Substitutions in a minibinder against Glo

Target, Glo: MRLLPLLLLFSTSAFASTDCEKAESMLSPSVHLVVQALRLHKQNADHKTIAQWRVNTFNPEIEKIITANELSPKELMSPDLSLTREVYNDVMMRSKIYVGHVYSYSKGTINEDAVEEQRKAINAVVQKFKSICVSQ

Starting binder: SIEEILFTGPSELVKEVFEELVKALEGKSLKEQLELIAETMKEIYKKFEEADADDDDEDEPDYFDAYMKLRALYKKIKEEEKKQ

Modelled complex:
């Protein structure tokens, strides 16, 4: 069994909530996609390669995460404030922005600082989630 | 305040939407305000998704920022409602 990033290893000795388990089911695969985008970025992939990856991998995998978590279009637009929904809004939407920045960087329309800033923003959400779910 | 949340650094893309929202909220109950904000969030989310669908559309960050401001406002008013 492949071990996922540290964020995905919740302590079973603490009282872990069902909300934290559902949040992990969205966060883990989203982080995996962000890592793939980062790899393309560090390899200096051209914009056509990134666009093909968006269509063939990123977009379908995002839809799988949504489907696996039983999120309807109505629920995706809901202002629901649960931890599960907060992870979706902050991580999934930021992942889409990050992938867009990787694409824009490959076209020369933004610089490395802009791409790195968005990666750091995703990392901050991951740390917030660990603070809520692991330290409880 | 509502205006501090919405008008601290908004993109020109969403400024008119926020101005119309503030006018529409005037005189409404807290429950009605929550409903109007939620409807506006749905509209902004749709704009975010439309921008995301186009590789060359770079407006996603602006719509995301607007969405997060509306969520912050929603949370604030929801807390006010709970005190009643």
């Amino acid at each position: 069994m492949r071990l996922l990033p540290l964020l995905l290893l919740f302590s079973t000795s603490a009282f872990a909530s069902t909300d934290c388990e559902k949040a992990e089911s969205m966060l883990s695969p989203s982080v995996h996609l962000v890592v793939q985008a980062l790899r393309l970025h560090k390899q200096n992939a051209d914009h056509k390669t990134i666009a093909q990856w968006r269509v063939n991998t990123f977009n379908p995998e995002i839809e799988k995460i949504i489907t696996a978590n039983e999120l309807s279009p109505k629920e995706l637009m809901s202002p629901d404030l649960s931890l599960t929904r907060e992870v979706y809004n902050d991580v999934m939407m930021r992942s889409k922005i990050y992938v867009g920045h990787v694409y824009s960087y490959s076209k020369g329309t933004i610089n490395e600082d802009a791409v790195e800033e968005q990666r750091k923003a995703i990392n901050a959400v991951v740390q917030k989630f660990k603070s809520i779910c692991v330290s409880q | 305040s509502i205006e501090e949340i919405l008008f601290t650094g908004p993109s020109e893309l969403v400024k008119e939407v926020f101005e119309e929202l503030v006018k529409a909220l005037e005189g409404k109950s807290l429950k009605e305000q929550l409903e109007l904000i939620a409807e506006t969030m749905k509209e902004i989310y749709k704009k975010f998704e439309e921008a995301d669908a186009d590789d060359d559309d770079e407006d996603e960050p602006d719509y995301f920022d607007a969405y997060m401001k509306l969520r912050a406002l929603y949370k604030k008013i929801k807390e006010e409602e709970k005190k009643q």

All structures and effects described here are computed predictions, and none has been checked by experiment.

The first trial, R71A, is predicted to bind far more weakly than the starting design, which remains the reference. Binder Arg71, on helix 4, lies against target Glu86 and forms a salt bridge with Asp90. With alanine there, the binder cannot be placed reliably on the target. The likely explanation is that this acidic patch needs a long, positively charged partner, and alanine has neither the reach nor the charge.

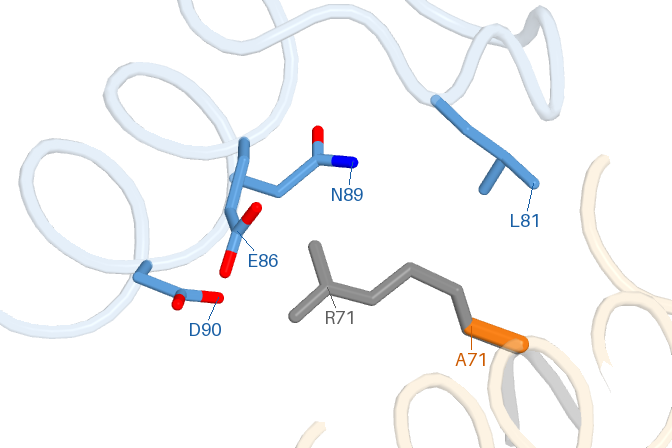
R71A laid onto the earlier pose near target Glu86 and Asp90, with the old side chain gray, the new one orange and target residues blue. The close-ups each come from a single predicted structure, whose polar contacts are dashed; the description keeps to bonds found in a majority of the models.

D57V is a better predicted binder and becomes the reference. Binder Asp57, early in helix 4, has no stable target contact, whereas valine rests against target His101 and Ser104. A small nonpolar side chain probably suits this surface better than a carboxylate, which is costly to take out of water. Other contacts shift too: binder Glu60 gains target Ile97, for example, while binder Asp52 loses its salt bridge to target Arg54.

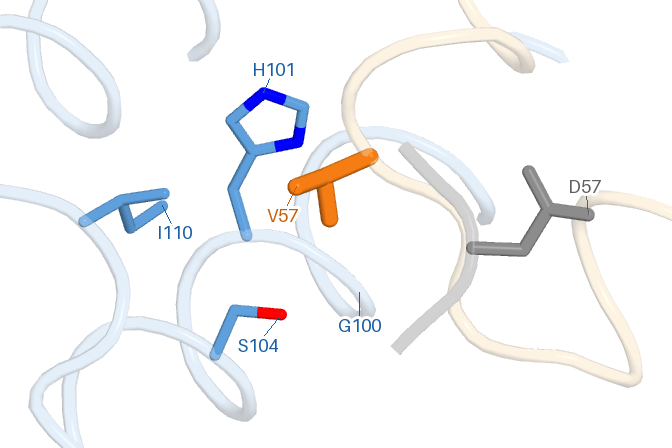
D57V near target His101 and Ser104, with the old binder laid onto the new pose.

D55I is predicted to be strongly deleterious and is dropped. Asp55, in the binder loop between helices 3 and 4, forms a salt bridge with target Arg54 and lies against Tyr103. Isoleucine touches both and adds target Ala51, but cannot pair with the charge, and the target contacts of binder Val57 and Glu60 disappear. Extra nonpolar contact seems a poor exchange for this salt bridge.

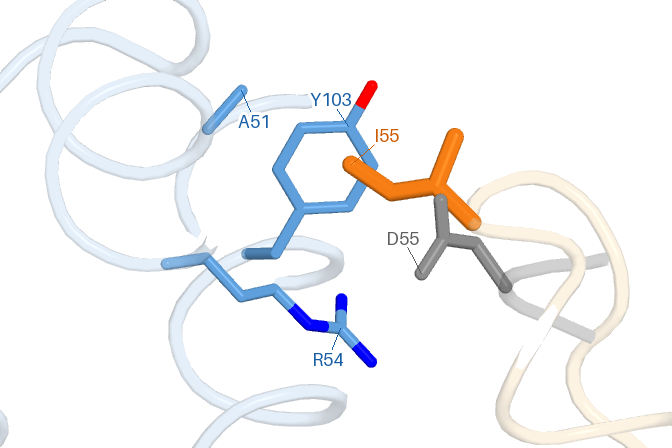
D55I near target Ala51, Arg54 and Tyr103, with the old binder laid onto the new pose.

With M68K, the design is predicted to bind more tightly, making it the new reference. On helix 4, methionine and lysine alike only graze target Asp90, so the direct contact does not explain the gain. Elsewhere, binder Val57 reaches target Gly100, and binder Tyr67 hydrogen-bonds to the backbone of target Leu76. A polar side chain may simply be more comfortable at this edge of the interface.

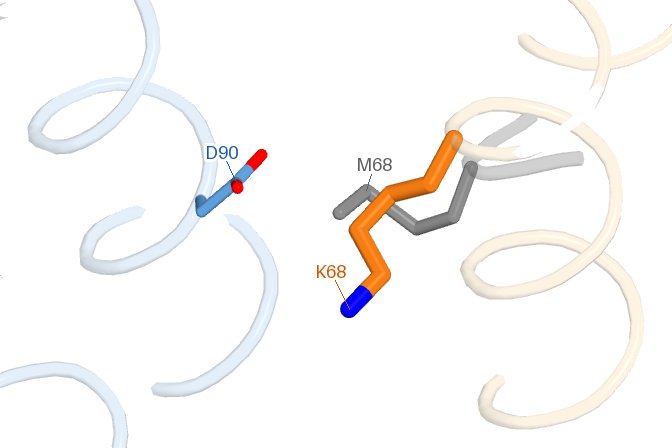
M68K beside target Asp90.

D55E+K75E gives a much poorer predicted binder, and neither substitution is kept. In the binder loop, the longer Glu55 only brushes target Arg54 and Tyr103, losing the salt bridge despite keeping the charge. On helix 4, Lys75 pairs with target Glu86, whereas Glu75 merely skims target Pro79. Binder Val57 also loses target His101 and Ser104. Either broken salt bridge could matter, and this trial cannot separate them.

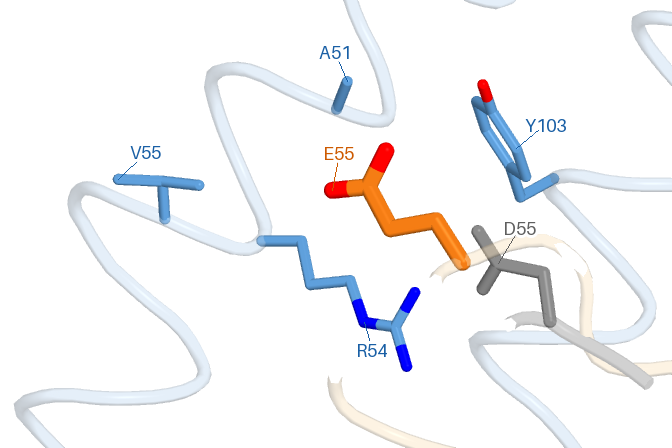
D55E beside target Arg54 and Tyr103.

K68E is predicted to be neutral, so Lys68 stays. The binder's glutamate puts a negative charge close to target Asp90, and binder Val57 loses its contact with target Gly100, without an evident cost. Since reversing the charge changes so little, the earlier benefit of M68K is unlikely to come from attraction to Asp90.

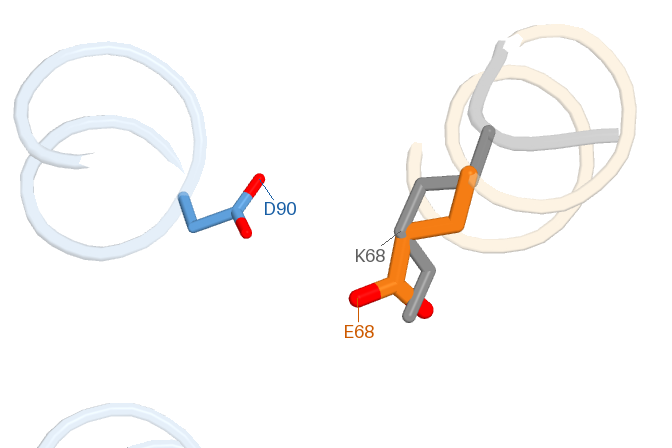
K68E beside target Asp90.

The pair K68L+Y74K is predicted to bind far more weakly and is discarded. Binder Leu68, like lysine, hardly meets target Asp90. Further along helix 4, Tyr74 rests on target Pro79, a typical pairing of an aromatic ring with proline, while Lys74 instead hydrogen-bonds to the backbone of target Met77. Binder Met41 also shifts from Pro79 to Met77, and binder Glu49 loses its salt bridge to target Lys96. Uncovering the proline is a plausible cause, but the leucine may contribute.

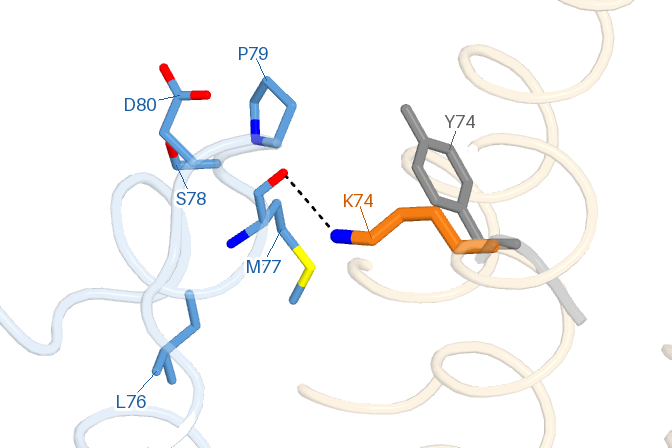
Y74K beside target Met77 and Pro79.

I5V leaves predicted binding about the same and is not carried forward. Neither isoleucine nor valine at this helix 1 position has a lasting contact with the target. The hydrogen bond from binder Tyr67 to the backbone of target Leu76 disappears, which suggests that this bond contributes little.

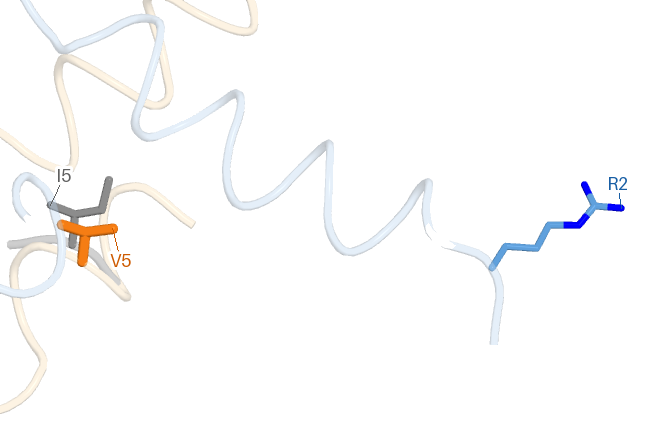
I5V with target Arg2.

For M41L the prediction is neutral, and the reference stands. Binder Met41, on helix 3, contacts target Pro79, and leucine keeps that contact while adding Met77. Binder Lys68 also gains a salt bridge to target Asp90. Either hydrophobic side chain appears adequate for this nonpolar patch, and additional contacts do not necessarily improve a design.

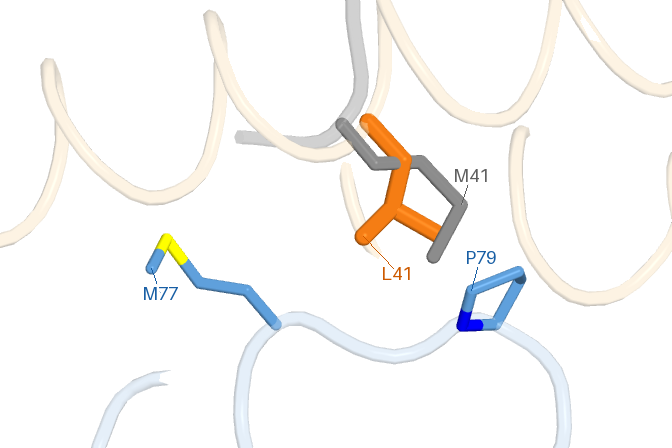
M41L beside target Met77 and Pro79.

E60M+F64H is predicted to be beneficial, and both helix 4 substitutions enter the reference. Binder Glu60 touches target Ile97, while methionine lies against both Ile97 and Lys96. Binder Phe64 contacts target Asp90, Met93, Arg94 and Ile97; histidine gives up Ile97 but adds a hydrogen bond to Asp90. Binder Asp52 also trades its contact with Lys96 for a salt bridge to target Arg54. The pair plausibly matches the target helix better, with a nonpolar chain by the isoleucine and a polar ring by the aspartate, though neither substitution can be credited alone.

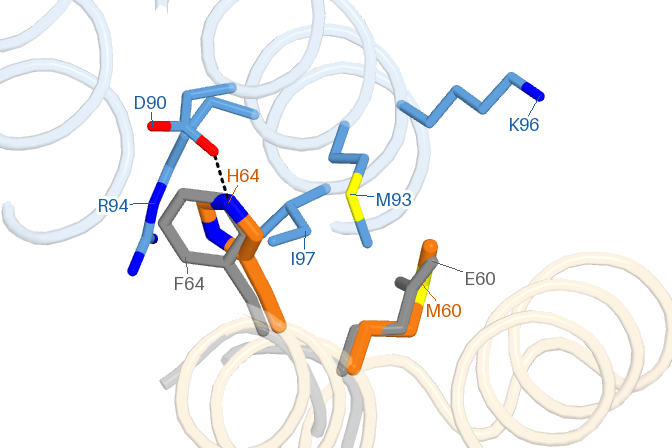
E60M+F64H against target Asp90, Met93, Arg94, Lys96 and Ile97.

Y67D makes a far poorer predicted binder, so tyrosine is retained. In the reference, Tyr67 on binder helix 4 lies against target Met93 and hydrogen-bonds to Asn89. With aspartate, no dependable arrangement of the complex emerges. A short, charged side chain presumably cannot cover the methionine or reach the asparagine, and it brings negative charge toward an already acidic part of the target.

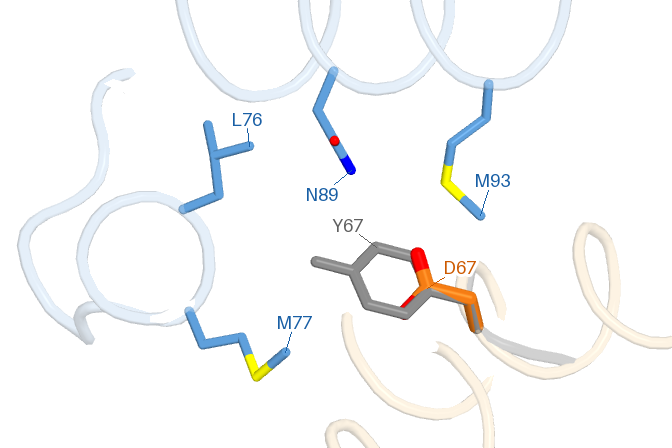
Y67D laid onto the earlier pose near target Asn89 and Met93.

Predicted binding is essentially unchanged by L25M+K46L, and the pair is set aside. Binder position 25 is on helix 2 and position 46 on helix 3, and in this comparison neither holds a steady target contact before or after substitution. Binder Ala38 gains target Pro79 while binder Glu58 loses target Ile110, with no apparent net effect.

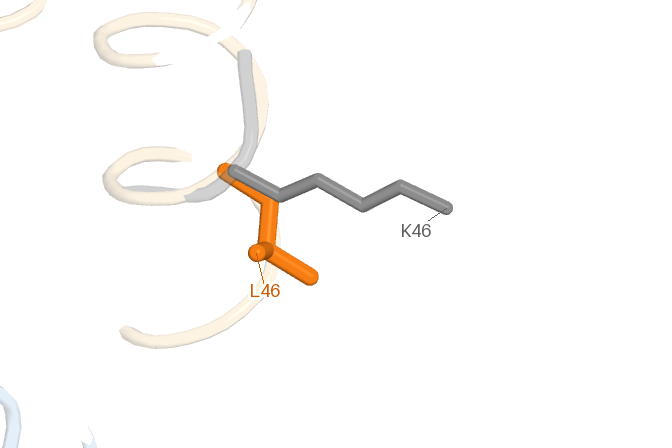
K46L, with no target residue close enough to be drawn.

R71K is predicted to bind about as tightly as the reference, which keeps its arginine. The binder's lysine reproduces both the packing against target Glu86 and the salt bridges to Glu86 and Asp90 that arginine now makes. Taken with R71A, this suggests that the position needs a long, positive side chain and that either basic residue will serve.

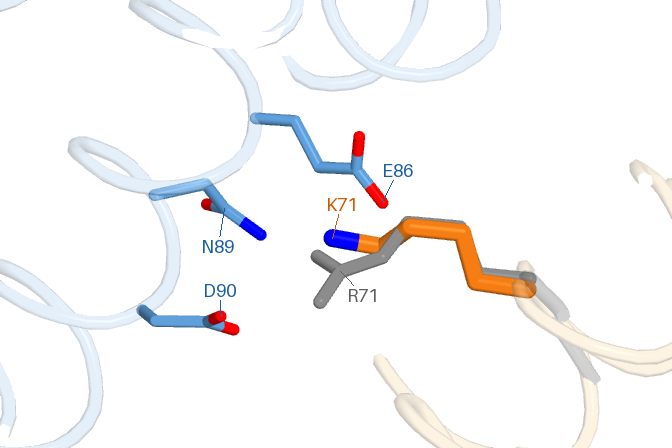
R71K beside target Glu86, Asn89 and Asp90.

The combination E58D+K68R is predicted to be neutral and is not adopted. On binder helix 4, shortening Glu58 to aspartate leaves only a glancing contact with target Ile110. Lys68 lies against target Asp90 in the current reference; arginine adds a salt bridge there but also approaches the like charge of target Lys128. These effects may cancel, or each may be small.

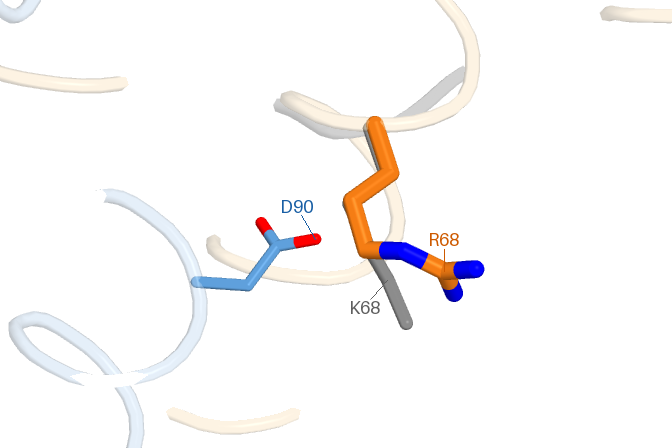
K68R beside target Asp90.

K42E is neither a better nor a poorer predicted binder, and Lys42 remains. At this position on binder helix 3, lysine and glutamate both lean on target Met77. The contact probably uses the methylene groups common to both side chains, leaving the terminal charge with little to do.

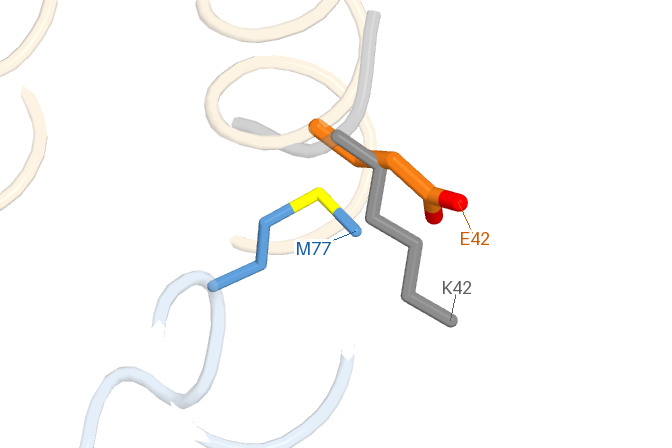
K42E beside target Met77.

K42Y+D52E has little effect on predicted binding, so the reference is unchanged. Tyrosine at binder position 42 loses the contact with target Met77. At the end of helix 3, Asp52 pairs with target Arg54, whereas the longer glutamate lies against target Lys96 and forms its salt bridge there. Having two basic partners within reach may make this position forgiving, though compensation between the substitutions cannot be excluded.

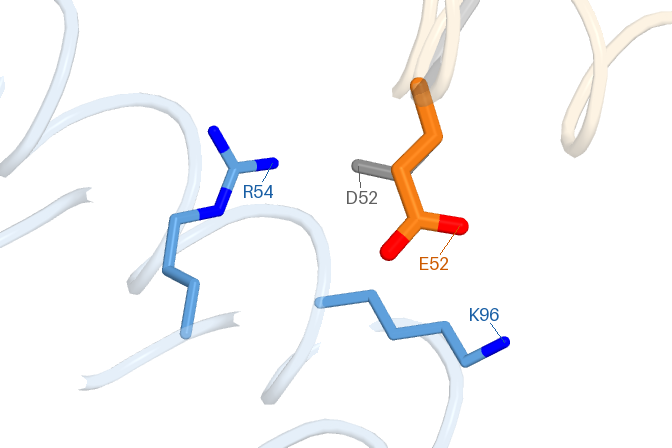
D52E with target Arg54 and Lys96.

D52N is predicted to be neutral and is not kept. The binder's asparagine replaces the salt bridge to target Arg54 with a hydrogen bond, so a negative charge appears dispensable here. Compare binder Asp55, which contacts the same arginine but fares badly in both variants that replace it.

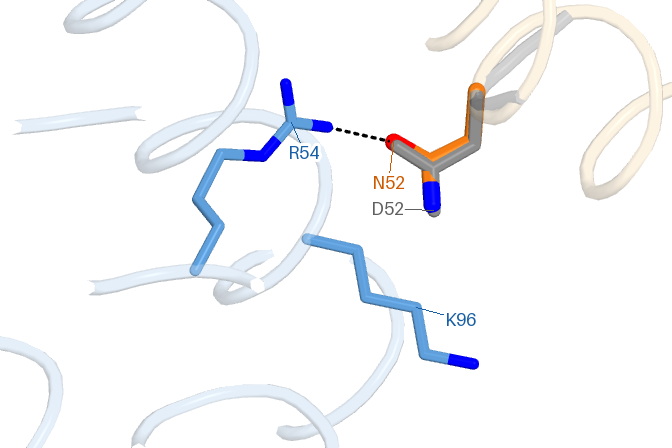
D52N with target Arg54 and Lys96.

With E58K, predicted binding stays about level, and Glu58 is retained. The binder's glutamate rests against Ile110 in a target loop, which lysine scarcely reaches. As in the trial containing E58D, loosening this contact has no clear cost, so it is probably peripheral.

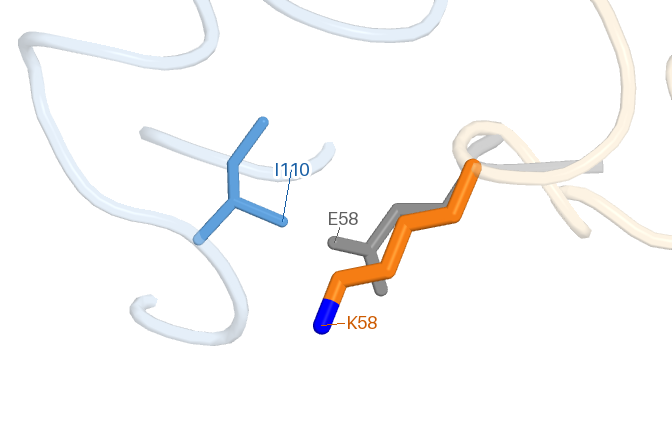
E58K beside target Ile110.

The best design overall carries D57V+E60M+F64H+M68K and is predicted to bind far more tightly than the starting binder, with a confidently modelled interface.

Final binder: SIEEILFTGPSELVKEVFEELVKALEGKSLKEQLELIAETMKEIYKKFEEADADDDVEDMPDYHDAYKKLRALYKKIKEEEKKQ

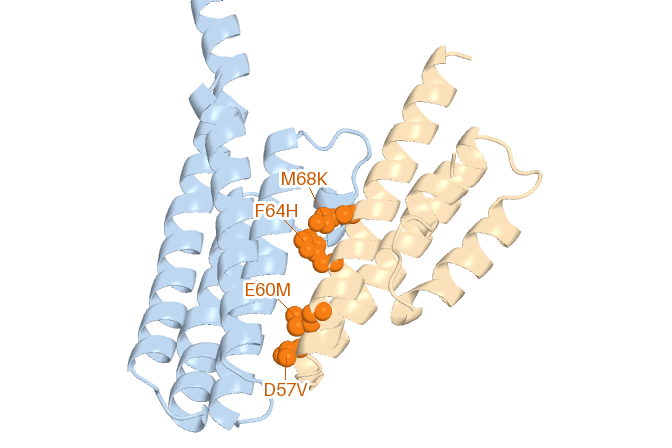
The final complex, with the target pale blue, the binder pale orange and the side chains that differ from the start as orange spheres.

The predictions favor a binder whose helix 4 follows the changing chemistry of the target helix from Glu86 to Ser104. At the acidic end, binder position 71 needs arginine or lysine facing target Glu86 and Asp90, with binder Lys75 also pairing with Glu86. In the middle, binder Tyr67 covers target Met93 and hydrogen-bonds to Asn89, and binder His64 and Met60 are favored as a pair, the first by target Asp90 and the second by Lys96 and Ile97. At the far end, a small nonpolar residue, binder Val57, suits target Gly100, His101 and Ser104.

Around this core, the favored design keeps binder Asp55 against target Arg54 and Tyr103, and binder Tyr74 on target Pro79, although the evidence for positions 74 and 75 comes only from paired substitutions. Binder Tyr45 and Phe48 also cover the nonpolar surface around target Met93, but no trial tests them. Binder position 68 does well with a long polar side chain of either charge, and positions 41, 42, 52 and 58 tolerate the substitutions tried. The predictions argue against stripping away the positive side chain at 71, replacing the ring at 67 with a short acid, or giving up the aspartate at 55, even for a residue that touches more of the target.